# Shaping a Minibinder for Biofilm Growth-Associated Repressor

A lone tryptophan, on a loop near the N terminus, marks one end of the binding site on the biofilm growth-associated repressor from Pseudomonadota. From there the site runs along helices rich in alanine and leucine, with a few charged residues among them. The binder is an 87-residue minibinder with three helices. All structures and binding effects described here are computed rather than measured.

Target sequence: MMAWSAAAEMLCERATEVADLLKLVANEQRLLLLCRLREGEASVGELVGLCDLSQSSVSQHLSKMREGGLVQTRREATTIYYSMANPHVDALMEFLCSRFGRTEEHI

Starting binder sequence: SNLSRGERLIAAAYEVLFKALYRDVVRIALEEEGFSREEAKELLRRVYRKILKIIEEDLRETGNVRFAQLARKALREAFEEAMRMLS

Structure prediction before any mutation:
């Protein structure tokens, strides 16, 4: 048995983090929410208007993504706004949108 | 195609992220830690098993067979490419 270094343990941990991230974004409703939040912060009410989901369902998705570090919150008066909190996820979404946004122009 | 635009985006993300992950694993193992090629191969297998387990747990939780199939395919392709680099 080879002696595992701290780097090997870190890489296995990175693999788990990557898989957990993809699990969080592998839901069509969460993908829609992330795509909207990439354009700017939004309240729960604004996001409910985007999806065909109840307010409680949207809130549950947002809570899961917040616990996973994908989004963050800001309070202004009585309203809570959600925004992108992970620059790697933000960059990933930008990459995906640029790749898929060009397919309509090239058909 | 049976995939929506959103599903195609997710499939592309799987491919990009798993290939990037495995490229980093190979680089760090060989260039930074000085692992032998056999040690690096074992690390690649550990990474594969960890991610596959998470994919399978997500499938049981959500029932989303299409996403699980796309994720497994992308994972396998990235793993096999990394193993070839170590041949």

Mutations always refer to the binder. Each variant is made from the incumbent, the best design so far, and ranked against it.

## Variant 1: F18V

How would you characterise the impact of F18V on the bound state? It is predicted to stabilise it greatly, and the variant becomes the incumbent.

In helix 1, phenylalanine packs against target V18 and L22, whereas valine keeps only L22. Binder Y14 gains a hydrogen bond to the backbone of target L22, while binder D24 loses its salt bridge with target R14. The smaller side chain may let this part of the helix settle more comfortably.

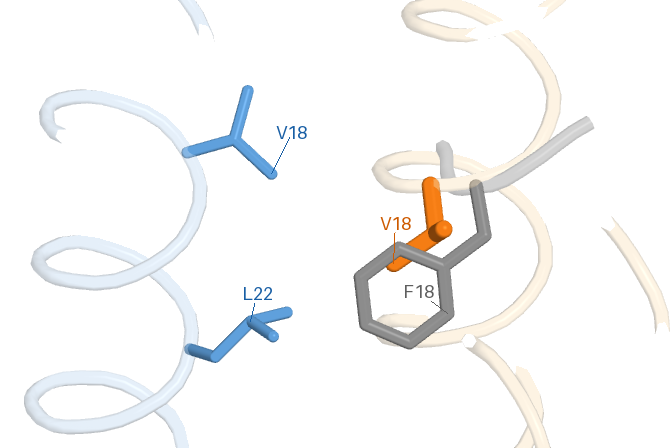
F18V beside target V18 and L22, with the old side chain gray, the new one orange and target residues blue. Each close-up shows one of several predicted models, with close polar atoms joined by dashes; the description keeps to bonds found in a majority of the models.

## Variant 2: L17G and F67K

Should L17G with F67K be considered a gain-of-binding variant? Yes, it is predicted to gain binding, and both mutations carry forward.

In helix 1, glycine gives up leucine's packing against target L21, L22 and L92 and merely grazes the surface. In helix 3, lysine loses phenylalanine's contact with target L22, keeps A26, and hydrogen-bonds to the backbone of K23 and A26. These bonds may outweigh repulsion from nearby target R30, but neither mutation is tested alone.

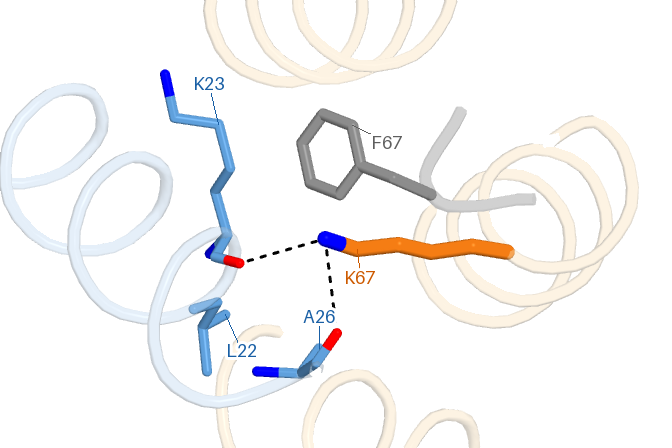
F67K with target L22, K23 and A26.

## Variant 3: G6A

What does G6A do to binding? Nothing notable: predicted binding holds steady, and the incumbent stays.

Near the start of helix 1, glycine only brushes target E28, while alanine rests against it. One methyl group beside a charged residue probably buries too little surface to matter.

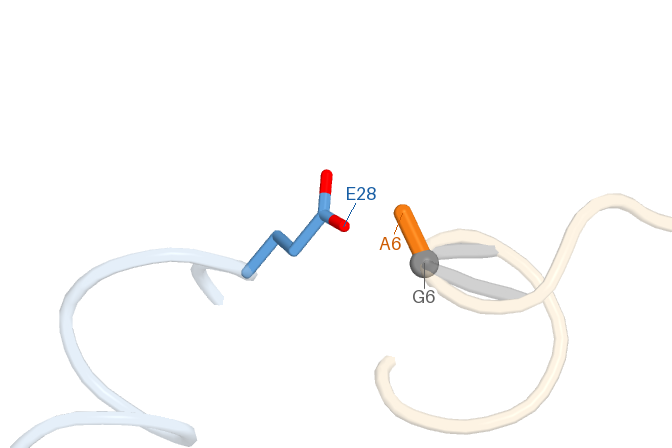
G6A beside target E28.

## Variant 4: L21A

Does L21A lose or gain affinity relative to the incumbent? Neither is predicted, so leucine stays.

This helix 1 leucine touches target R14, A15 and V18, of which alanine retains only V18. Salt bridges appear from binder D24 to target R14 and from binder E61 to target K23, perhaps offsetting the lost packing.

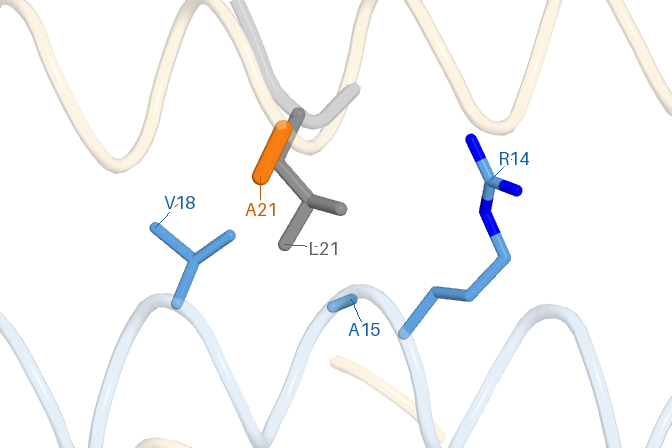
L21A with target R14, A15 and V18.

## Variant 5: A13Q

Is A13Q worth synthesising if the goal is tighter binding? No, it is predicted to bind worse and is set aside.

Alanine in helix 1 lightly touches a hydrophobic patch formed by target L22, V25, L92 and L96. Glutamine packs more extensively and hydrogen-bonds to the backbone of target L22. Fitting a larger, polar group into this patch plausibly costs more than the added contacts repay.

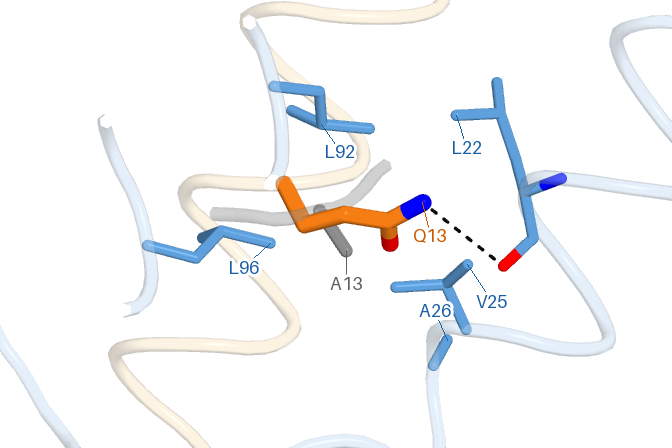
A13Q among target L22, V25, A26, L92 and L96.

## Variant 6: I28M

How does I28M rate as a modification to binding? The prediction is neutral, and the incumbent stands.

Methionine keeps isoleucine's contact from helix 1 to target L11 and also reaches R14. Either hydrophobic side chain appears to cover the leucine adequately.

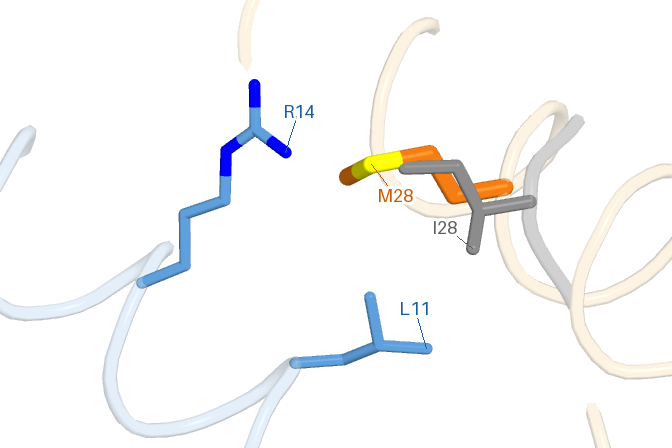
I28M beside target L11 and R14.

## Variant 7: E33I and F35I

How do E33I and F35I together affect the bound state? Its computed stability is essentially unaltered, and neither mutation is kept.

Position 33 in helix 1 touches target A7 with either side chain. Position 35, in the following loop, trades target A7 and A8 for W4, which binder E39 now contacts too. Packing seems to be redistributed around the tryptophan without net benefit.

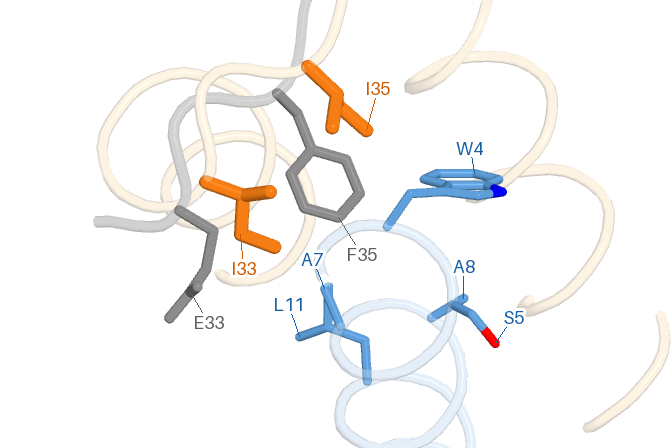
E33I and F35I with target W4, S5, A7, A8 and L11.

## Variant 8: V25L

Does V25L count as a gain-of-binding variant? No, its predicted effect is neutral, so valine remains.

Both side chains only skim target L11 from helix 1. The extra carbon apparently does too little to close the gap.

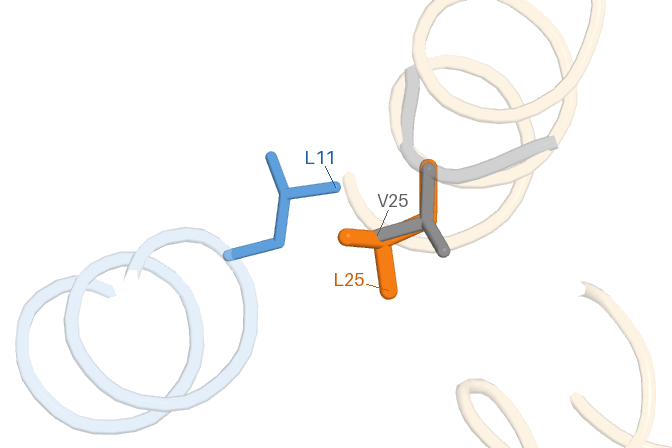
V25L beside target L11.

## Variant 9: G6A and E42A

What do G6A and E42A do to binding? Modelled binding stays about level, and the incumbent is retained.

Binder A6 again rests against target E28. Position 42 in helix 2 has no persistent target contact before or after this change. Since G6A alone is also neutral, the glutamate seems dispensable here.

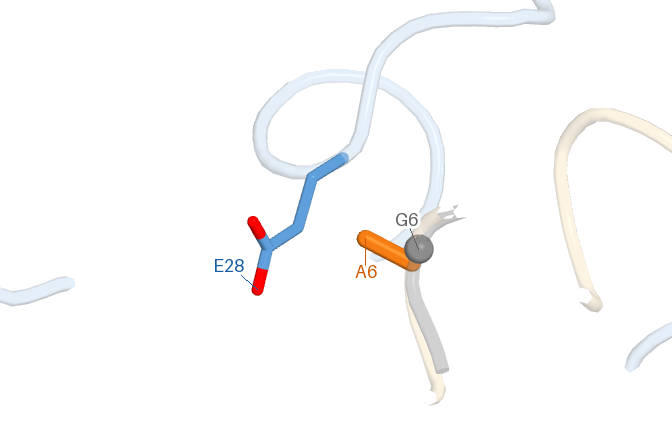
G6A next to target E28.

## Variant 10: V25I

Does V25I gain or lose affinity against the incumbent? Expected affinity is about the same, and the mutation is dropped.

Isoleucine brushes target A15 as well as L11, but packs firmly against neither. Together with V25L, this suggests that these similar aliphatic side chains are interchangeable at this helix 1 position.

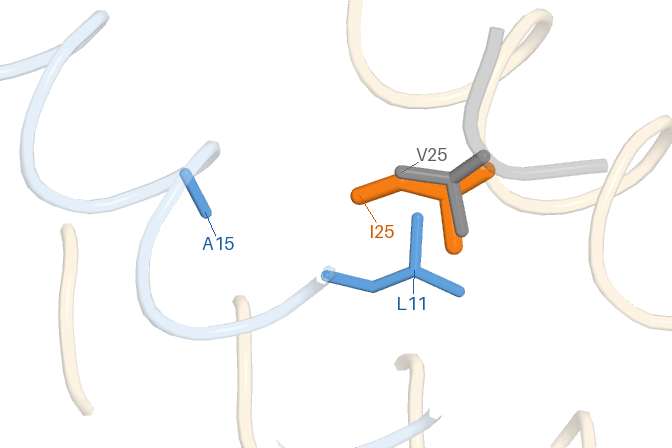
V25I with target L11 and A15.

## Variant 11: V47F and I51Q

Is V47F with I51Q worth making for tighter binding? No, the pair is predicted to bind far worse and is discarded.

Both sit in helix 2. Valine touches target A15, whereas phenylalanine spreads over L11, C12 and A15. Glutamine keeps isoleucine's contact with target A19 but brings a polar amide to it. Crowding by the ring or burial of the amide could be responsible, and this variant cannot separate them.

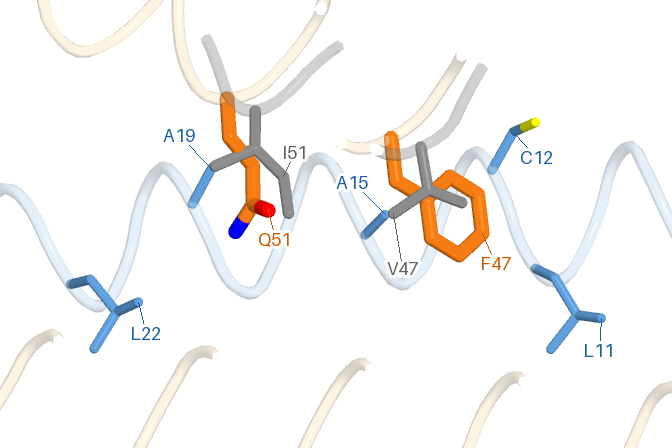
V47F and I51Q with target L11, C12, A15, A19 and L22.

## Variant 12: L9M

How would you rate L9M as a change to binding? It is predicted to be beneficial, and this variant becomes the incumbent.

In helix 1, methionine preserves leucine's packing against target L31 and F100 and adds L96. Its longer, flexible chain may fit this hydrophobic cluster better. Nearby, binder S4 gains a hydrogen bond to target E28, and binder R5 gains one to the backbone of target G101.

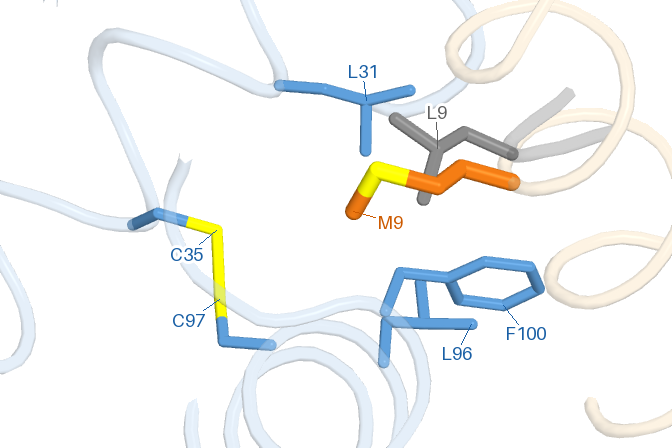
L9M among target L31, C35, L96, C97 and F100.

## Variant 13: I54N

What is the impact of I54N on the bound state? Its modelled stability changes little, so isoleucine stays.

Isoleucine in helix 2 lies against target T16, A19 and K23. Asparagine keeps only A19 of these but hydrogen-bonds to target D20. On this partly polar surface, the new bond may compensate for lost packing.

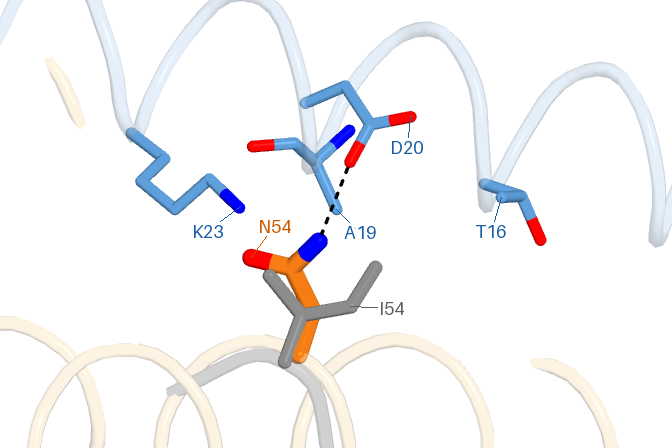
I54N with target T16, A19, D20 and K23.

## Variant 14: Y14E

Should Y14E be considered a gain-of-binding variant? No, a large loss of binding is predicted, and the incumbent holds.

Tyrosine in helix 1 covers target L22 and A26, while glutamate reaches only A26. Binder M9 also loses target L96, and binder S4 loses its bond to target E28. Replacing the ring with a charge probably leaves a carboxylate poorly solvated against a nonpolar surface.

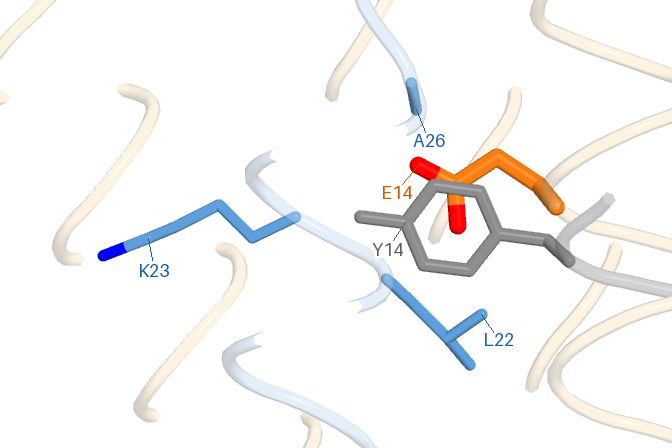
Y14E beside target L22, K23 and A26.

## Variant 15: K50H

What does K50H do to binding? Predicted binding holds steady, and lysine is kept.

Both residues lean on target C12 from helix 2, which suggests that this contact does not depend on a full positive charge.

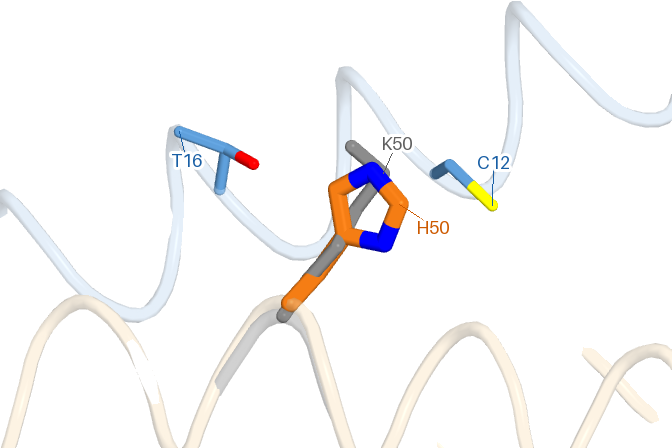
K50H with target C12 and T16.

## Variant 16: I10L and K67F

Does I10L with K67F lose or gain affinity relative to the incumbent? It is predicted to lose a great deal, and neither mutation is adopted.

In helix 1, leucine keeps isoleucine's contact with target A26 but loses N27. In helix 3, phenylalanine cannot make lysine's hydrogen bonds to the backbone of target K23 and A26, and it scarcely reaches A26. A useful role for those bonds would agree with variant 2, although I10L may also contribute to the loss.

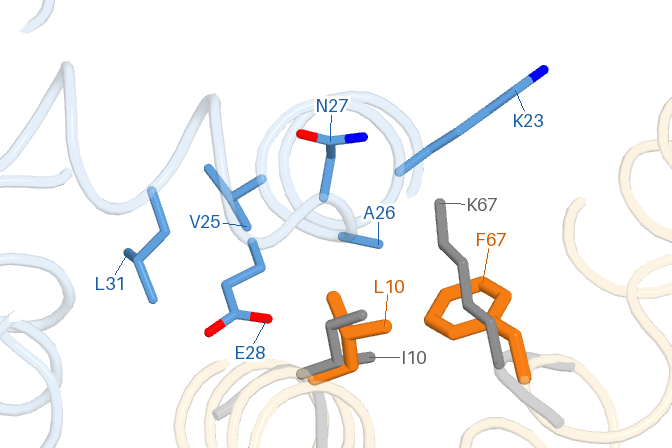
I10L and K67F with target K23, V25, A26, N27, E28 and L31.

## What the target wants from a binder

The best design overall is variant 12, which carries L9M, L17G, F18V and F67K. Its predicted binding is far better than that of the start, and its interface is modelled with confidence.

Final binder sequence: SNLSRGERMIAAAYEVGVKALYRDVVRIALEEEGFSREEAKELLRRVYRKILKIIEEDLRETGNVRKAQLARKALREAFEEAMRMLS

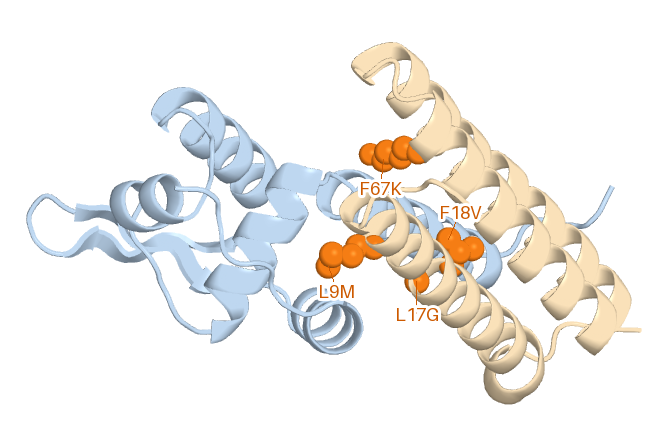
The whole final complex, with the target pale blue, the binder pale orange and side chains that differ from the start as orange spheres.

On binder helix 1, the predictions favour hydrophobic side chains of well-matched size. These are methionine at 9 against target L31, L96 and F100, tyrosine at 14 over target L22 and A26, a small alanine at 13, and valine rather than phenylalanine at 18. Glycine at 17, isoleucine at 10 and a lysine at 67 that bonds to the target backbone also belong to the favoured design, though their evidence comes only from paired mutations.

On helix 2, the predictions favour keeping aliphatic V47 and I51 together, facing target A15 and A19. Binder positions 6, 21, 25, 28, 33, 35, 42, 50 and 54 tolerate the substitutions tried, and extra contact with target W4 brings no predicted gain.

The changes to avoid, by these predictions, are a bulky polar residue at 13, a negative charge at 14, a large ring at 18, and the pairs V47F with I51Q and I10L with K67F. Matching the size and polarity of each patch appears to matter more than simply adding contacts.